# A nanobody against a halobacterial output domain

Let's begin with the surface our binder covers: an exposed strand edge and, beside it, a helical stretch where leucine and alanine lie among polar and acidic residues. It belongs to a halobacterial output domain-containing protein from Halosimplex pelagicum. Nothing here has been measured, and all structures and effects on binding are a model's predictions.

Here is the target: MDGLSQECVAVRRTYDSTATNPSIAVLEALADIKNKRPEELSGPNQPRLYDKVDTDALDQLLTDSEDLTVSFQFEQYRIRVTERELTVTLE

And here is the starting nanobody: QVQLQESGGGLVQAGGSLRLSCAVSGSISSDIIFGWYRQAPGKQREFVASILTGGALAYRDSVKGRFTISRDNAKNTVYLQMNSLKPEDTAVYYCNAGDYGGVFGGNEYDYWGQGTQVTVSS

Predicted starting complex, target first:
């Protein structure tokens, strides 16, 4: 990686989608980045993860497949998640 | 009731491009998830790409970076732009609409088009 034009990776972590739903793993990663508890991300006047992505579809797709990546924007973050890994980058 | 009609398939040489269209008719709730699946001869149907509610994009890893799913709400049409095509992309491509983005979605109806053939020659 050359680093000059690269997105800033805030989180890169692995997880087990059979033990933790992908939507929950994303929520926990966002909470960690913001130094908040997960429940603080869904308060009034704040965008909620569930408003930006269909969490049921996300969870179903990723727990049923090893060969796909879901990507979406949440605030200034780009989130990429598979059945085993997630990456949150600042854009 | 929702009806889906695919078009844009055909024969193309490896490295080429095709754009598939899926014309959507009928009443569509905002909760409907659109996707593309494909089935090669002798293989099971496999997920290719989807637009989830809220705009999240899902791609099969083997097509990520080469294929782009998009939606034009004014034309009620879903597209699959396929670039850098490979012989292994040869399949019948199906448009899908459902509540949970696939054949095995929740308790809601799944709607499928009749499919459009894509053939990539070397």
């Amino acid at each position: 990686m050359d680093g000059l034009s690269q997105e800033c990776v805030a989180v890169r972590r692995t997880y087990d989608s059979t033990a933790t739903n992908p939507s929950i793993a994303v929520l926990e990663a966002l909470a960690d980045i913001k130094n908040k508890r997960p429940e603080e991300l869904s308060g009034p006047n704040q965008p909620r993860l569930y408003d930006k992505v269909d969490t049921d579809a996300l969870d179903q797709l990723l727990t049923d497949s090893e060969d796909l990546t879901v990507s979406f924007q949440f605030e200034q973050y780009r989130i990429r998640v598979t059945e085993r890994e997630l990456t949150v980058t600042l854009e | 009731q929702v009806q889906l009609q695919e078009s844009g398939g055909g024969l193309v040489q490896a490295g080429g491009s095709l754009r598939l269209s899926c014309a959507v008719s009928g009443s569509i709730s905002s909760d409907i998830i659109f996707g593309w699946y494909r089935q090669a001869p002798g293989k099971q149907r496999e997920f290719v790409a989807s637009i989830l509610t809220g705009g999240a994009l899902a791609y099969r890893d083997s097509v990520k970076g080469r294929f782009t799913i998009s939606r034009d709400n004014a034309k009620n049409t879903v597209y699959l732009q396929m670039n850098s095509l490979k012989p292994e992309d040869t399949a019948v491509y199906y448009c899908n609409a459902g509540d949970y983005g696939g054949v095995f979605g929740g308790n809601e109806y799944d709607y499928w088009g009749q499919g459009t053939q894509v053939t990539v020659s070397s």

Numbering runs sequentially along each chain, with no antibody scheme. Residues belong to the binder unless I call them the target's.

At the start, L57 and Y59 in CDR2 and D61 in the framework form backbone hydrogen bonds with target S71, T69 and D67, respectively. Framework K64 also bonds to target T69, while framework F47 rests against target L61 and L68. Each mutant is built on the best design so far, the baseline, and compared with it.

## L52→I

We start in CDR2, where L52 lies against target A57 and L61, and make it isoleucine. The mutant scores below the baseline. Isoleucine keeps target L61 and reaches target D54 and V70, but loses target A57. Perhaps branching so near the backbone fits this spot poorly.

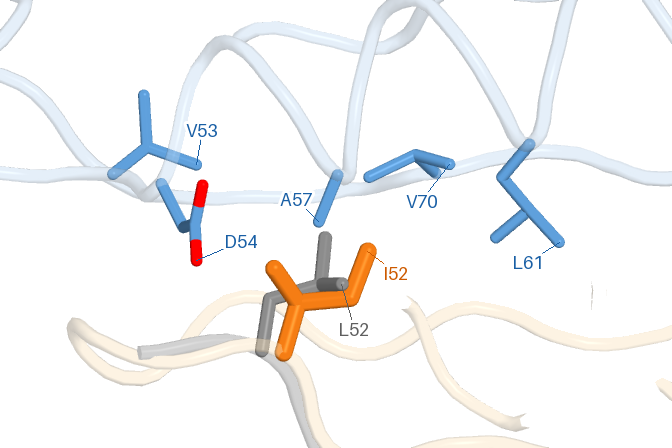
L52→I, with the old side chain gray, the new one orange, and target residues including D54, A57, L61 and V70 blue. In every panel, a dashed line is a polar contact in that particular model; the discussion ignores those that don't recur across predictions.

## G54→S, L57→N, D99→G, G105→E

In CDR2, G54 grazes target K52 and L57 bonds to the strand. In CDR3, D99 has no steady partner and G105 brushes target Q60. The predicted effect is strongly negative. The model cannot place this binder reliably, so we have no contacts to explain why.

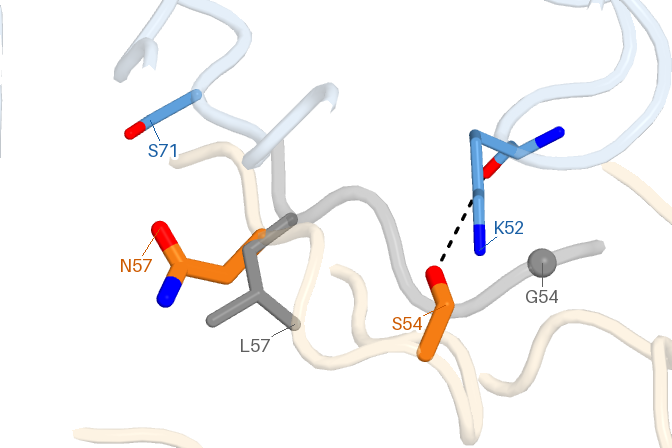
L57→N and G54→S, with target K52 and S71.

## L52→W

Now the leucine touching target A57 and L61 becomes tryptophan. This mutant is superior by the score and becomes the baseline. W52 gives up target L61 but spreads across target V53, D54, A57, L58 and V70, while A56 eases away from target F72. The broad ring probably helps by bridging nonpolar surface on both helix and strand.

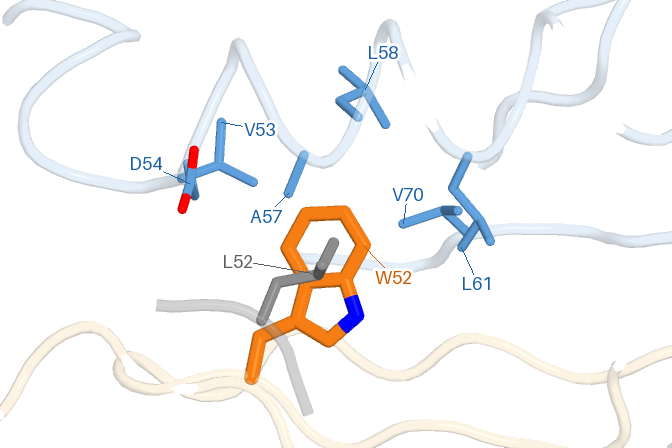
L52→W among target V53, D54, A57, L58, L61 and V70.

## G55→I, L57→I, Y100→W, F104→Y

G55 in CDR2 skims target S71, the backbone partner of L57. In CDR3, Y100 just reaches target D56, and F104 has no lasting contact in this baseline. The calculation strongly disfavors the set. No dependable pose emerges. Two branched side chains might strain CDR2, but we cannot separate the replacements.

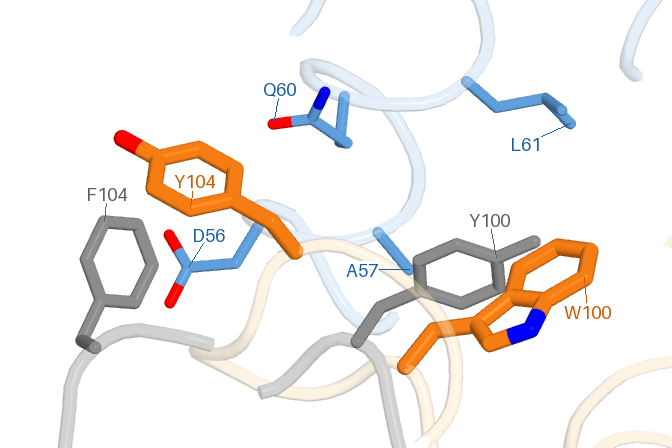
Y100→W and F104→Y, with target D56, A57, Q60 and L61.

## W52→Y, A56→Y, A58→H, Y100→K

Here we change the tryptophan spanning helix and strand, along with two CDR2 alanines: A56 lightly touches target V53, S71 and F72, and A58 sits against target V70. Y100 grazes target D56. The mutant scores far below the baseline, and its placement is uncertain. Shrinking the ring while enlarging both alanines may spoil a close fit.

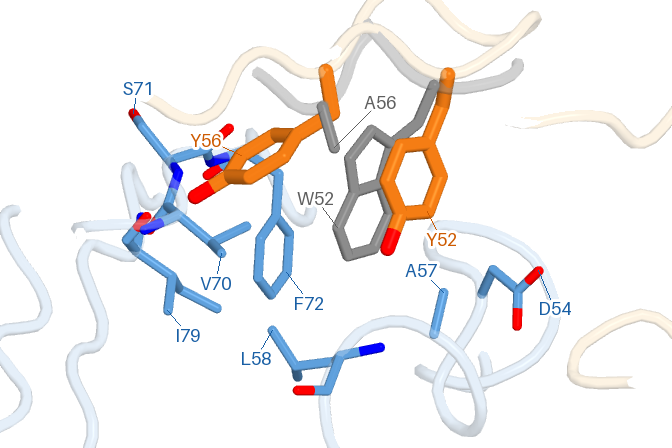
W52→Y and A56→Y laid onto the earlier pose, with target residues including A57, L58, V70 and F72.

## G55→A, A56→D, A58→N, Y100→F

G55 and A56 both brush target S71, A58 meets target V70, and Y100 skims target D56. The combination is computed to be highly unfavorable. There is no trustworthy pose, though burying polar groups where the alanines face nonpolar surface could be costly.

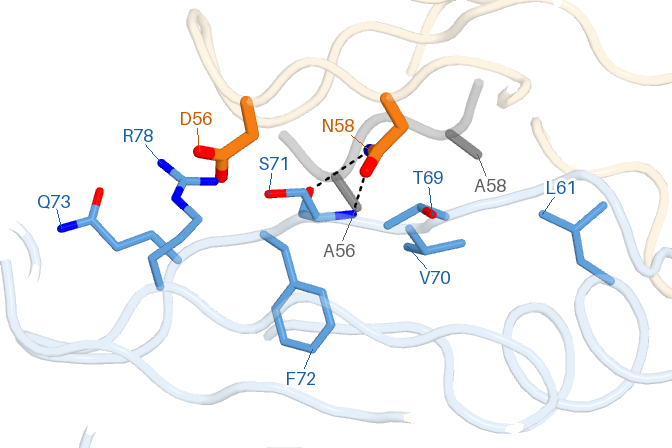
A58→N and A56→D, with target residues including T69, V70, S71 and F72.

## A56→V, L57→T, A58→P, G101→Q

Three consecutive residues running alongside target V70, S71 and F72 change, together with G101, a CDR3 residue without a steady partner. The result is far inferior by the score. The model finds no reliable arrangement. Proline suits strands poorly and may disturb the pairing, but it is not tested alone.

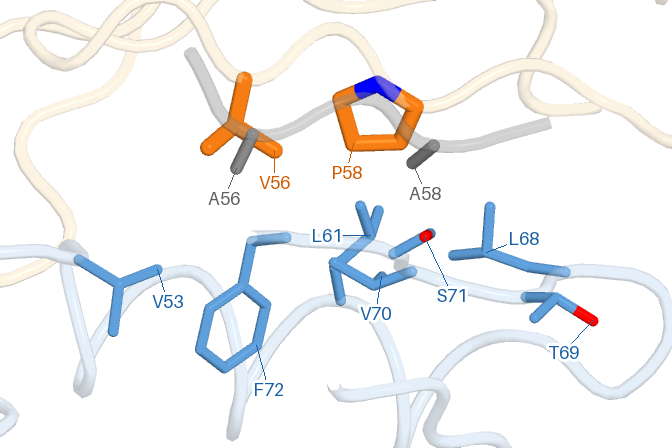
A58→P and A56→V, with target residues including V53, T69, V70 and F72.

## A56→G, A58→W, Y59→W, F104→Y

A56 makes only glancing contacts, A58 rests on target V70, Y59 pairs with the backbone of target T69, and F104 has no regular contact. This mutant is heavily disfavored by the calculation. Its pose is unresolved, and my guess is that adjacent tryptophans crowd the strand.

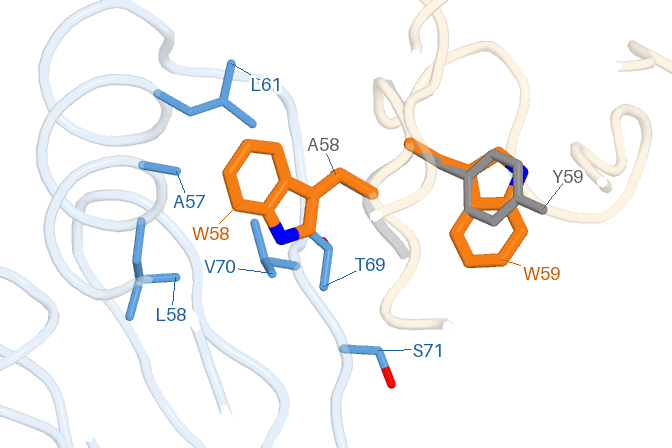
A58→W and Y59→W laid onto the earlier pose, with target residues including L61, T69 and V70.

## S50→R, A58→G, Y100→R, G101→N

Neither S50 in CDR2 nor G101 steadily touches the target. A58 meets target V70, and Y100 brushes target D56. The predicted effect is large and negative.

Yet look at the new contacts. R50 lies against target L61, R100 touches target Y50 and forms a salt bridge with target D54, and A56 settles onto target V53 and F72. N101 stays free, while G58 only skims target T69 and V70. Losing the alanine's methyl, or putting a charge beside a leucine, may outweigh those gains.

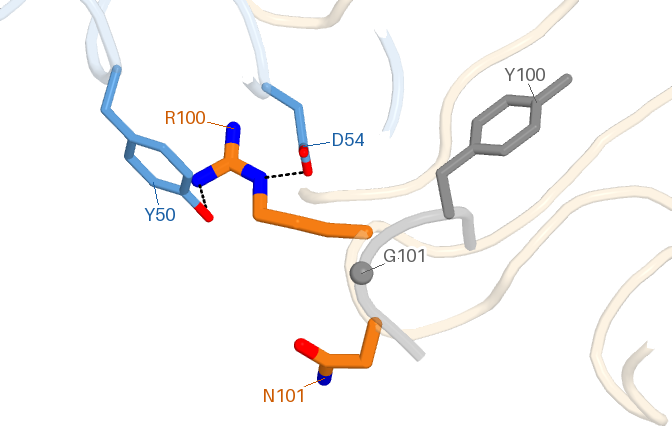
Y100→R and G101→N with target Y50 and D54, the old binder laid onto the new pose.

## G101→V

G101, with no lasting contact, now becomes valine. The mutant scores about level with the baseline, so we keep glycine. V101 does reach target L61. The nonpolar contact may be too modest to matter, or offset by a stiffer loop.

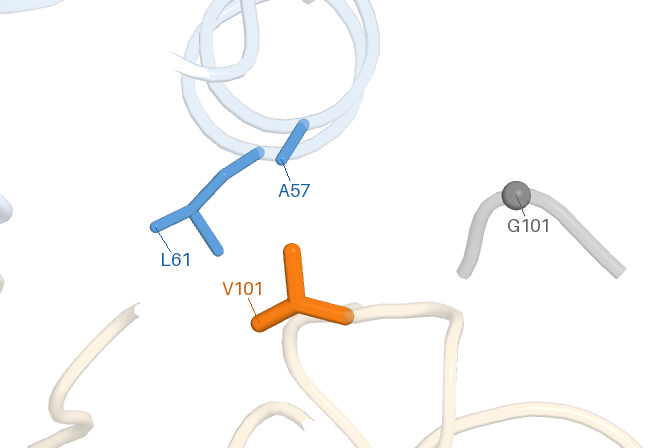
G101→V with target A57 and L61, the old binder laid onto the new pose.

## G55→R

Next, arginine takes the place of the glycine that grazes target S71. This is computed to be very unfavorable, and the binder has no convincing placement. Since the replacement comes alone, we know where the cost arises. The loop may need backbone angles that glycine adopts easily, or lack room for a side chain.

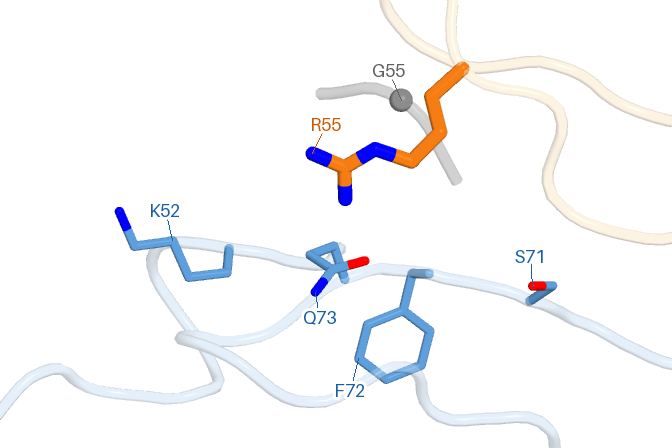
G55→R laid onto the earlier pose, with target K52, S71, F72 and Q73.

## T53→R, A56→G, Y100→R, V103→L

T53 in CDR2 and V103 in CDR3 lack steady partners. A56 brushes target V53, S71 and F72, and Y100 brushes target D56. The mutant is inferior by the score.

R100 forms salt bridges with target D54 and D56, L103 meets target L61, and F104 meets target Q60. R53 stays free, and G56 loses the light touch on target V53. These contacts, mostly gains, do not explain the decline.

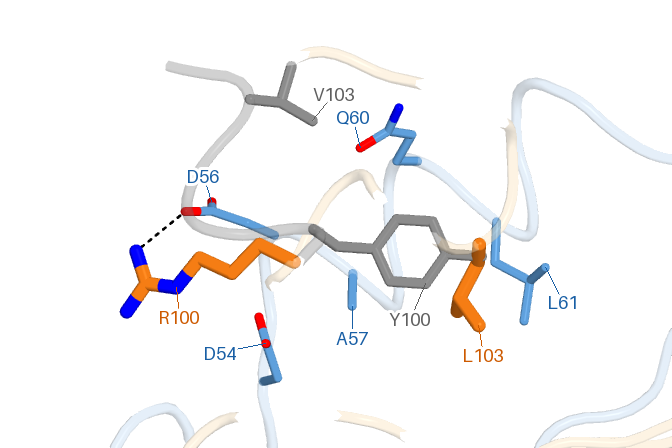
Y100→R and V103→L, with target D54, D56, A57, Q60 and L61.

## S50→Y

S50, which has no steady contact, becomes tyrosine. The mutant lands far below the baseline by the score. The ring lies on target L61, K64 packs against target T69 and F104 against target Q60, but W52 loses target L58. Bulk here may disturb the fit of CDR2, which would also be consistent with the earlier arginine.

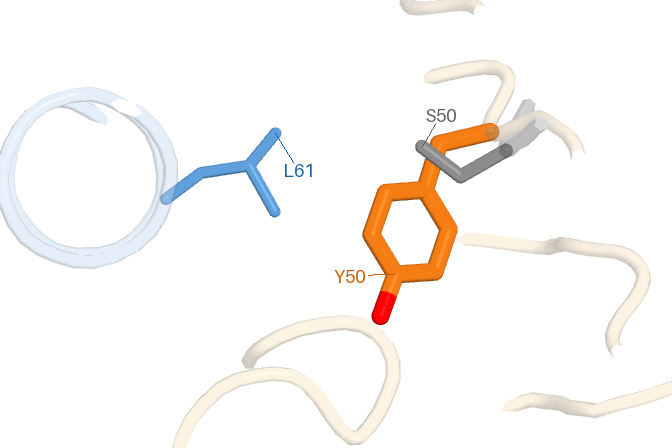
S50→Y beside target L61.

## T53→R, G54→Y, G101→V, V103→L

These replacements fall in CDR2 and CDR3, and none of the old residues steadily touches the target. The predicted effect is positive, and all four enter the baseline.

Y54 lies across target D51, K52 and V53, and V101 meets target L61. L103 only grazes target S65, and R53 has no regular partner. Elsewhere, K64 gains packing against target T69, while W52 loses it against target D54. The surface covered by tyrosine is a plausible explanation, particularly as G101→V alone is neutral, but no mutant isolates its contribution.

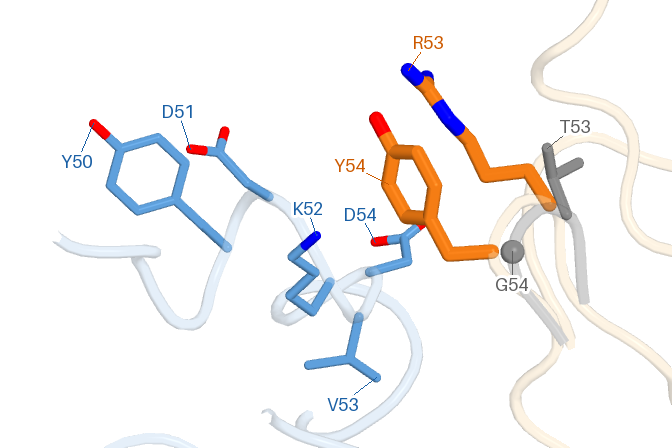
G54→Y and T53→R, with target Y50, D51, K52, V53 and D54.

## I28→V

Over in CDR1, I28 has no lasting target contact, and we shorten it to valine. The predicted effect is essentially neutral, and isoleucine stays. Valine makes no contact either, which probably explains the indifference.

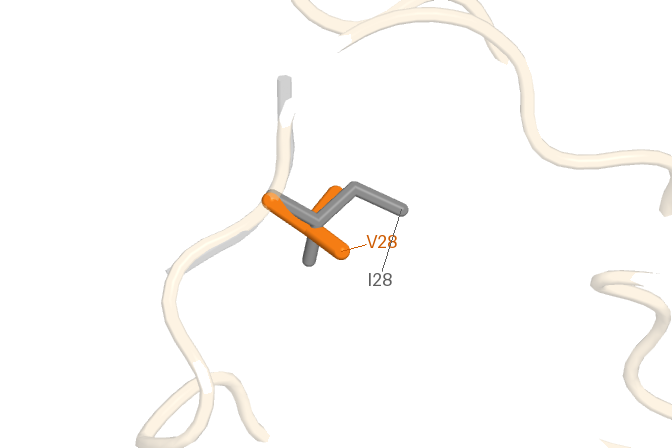
I28→V, with no target residue close enough to draw.

## I33→V, Y54→T, G55→A, L57→F

I33 in CDR1 skims target D54 and A57, and Y54 covers target D51 through V53. G55 brushes target S71, to which L57 bonds. The calculation strongly disfavors this mutant.

T54 touches target K52 and bonds to its backbone, while F57 keeps the strand bond and leans on target S71. V33 and A55 have no steady contacts. Y100 gains target A57, but K64 loses its packing against target T69, and V101 loses target L61. Reduced coverage at position 54 and the loss of G55 could both contribute.

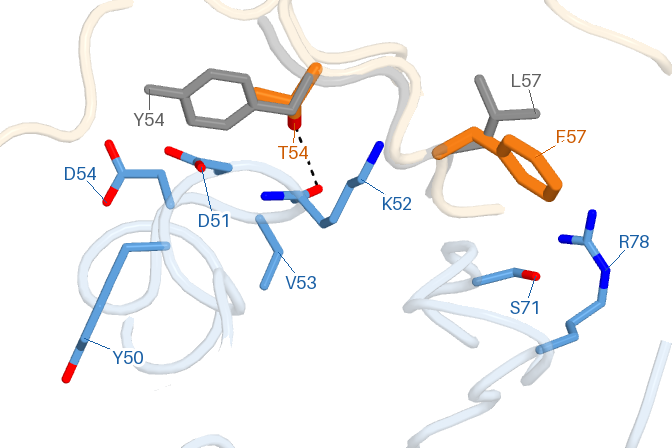
Y54→T and L57→F, with target residues including D51, K52, V53 and S71.

## I33→T, L57→P, V101→I, G102→E

I33 lightly touches target D54 and A57, and L57 pairs with target S71. In CDR3, V101 rests on target L61, which G102 just reaches. The mutant scores far below the baseline and has no reliable pose. Proline lacks a backbone amide hydrogen, so disrupted strand pairing is one candidate.

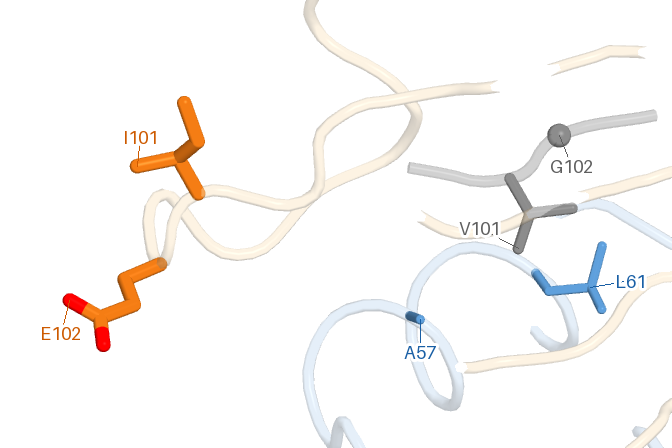
V101→I and G102→E laid onto the earlier pose, with target A57 and L61.

## G55→S, A58→K, Y100→N, G102→D

G55 grazes target S71, A58 sits on target V70, Y100 now lies against target Q60, and G102 brushes target L61. The predicted effect is sharply negative. With the placement uncertain, we can only suspect the loss of the glycines, or the new charges beside nonpolar surface.

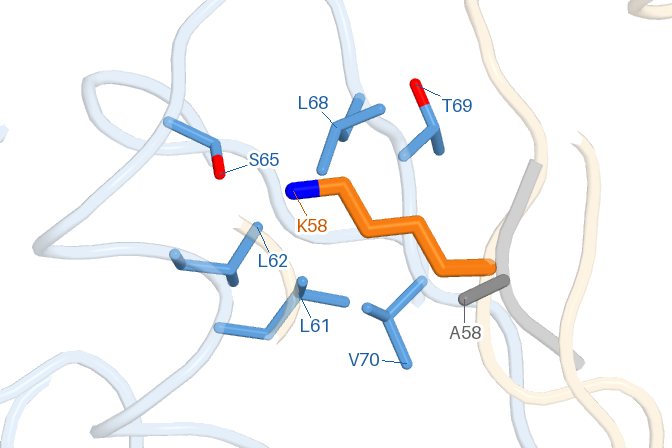
A58→K laid onto the earlier pose, with target residues including L61, L68 and V70.

## The resulting design and what the target wants

The best design carries L52→W, T53→R, G54→Y, G101→V and V103→L. It scores far above the start, and its interface is predicted with confidence.

Here is its sequence: QVQLQESGGGLVQAGGSLRLSCAVSGSISSDIIFGWYRQAPGKQREFVASIWRYGALAYRDSVKGRFTISRDNAKNTVYLQMNSLKPEDTAVYYCNAGDYVGLFGGNEYDYWGQGTQVTVSS

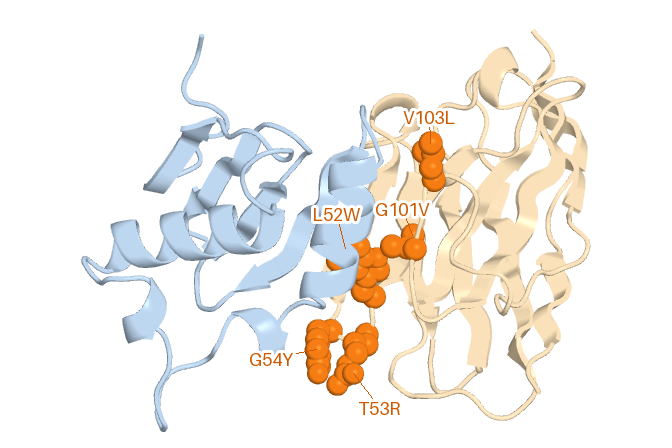
The whole complex, with the target pale blue, the binder pale orange, and side chains that differ from the start as orange spheres.

So what do the predictions favor? First, they favor an intact backbone pairing of L57, Y59 and D61 with target S71, T69 and D67, supported by K64 on target T69 and F47 on target L68.

Second, they favor a broad aromatic side chain at position 52, spanning target V53, A57, L58 and V70. Tyrosine at 54 and valine at 101 extend the covered surface, although their benefit is established only as part of a group. Y100 adds a contact with target Q60.

Third, they favor keeping S50, G55 and A58 small. Bulky single replacements at 50 and 55 are strongly disfavored. Every mutant that alters L57 or A58 also scores far lower, though always with other changes present.

The predictions argue against crowding these small positions, against proline along the paired strand, and against trusting a new contact for its own sake: neither mutant with a salt bridge from position 100 scores above its baseline.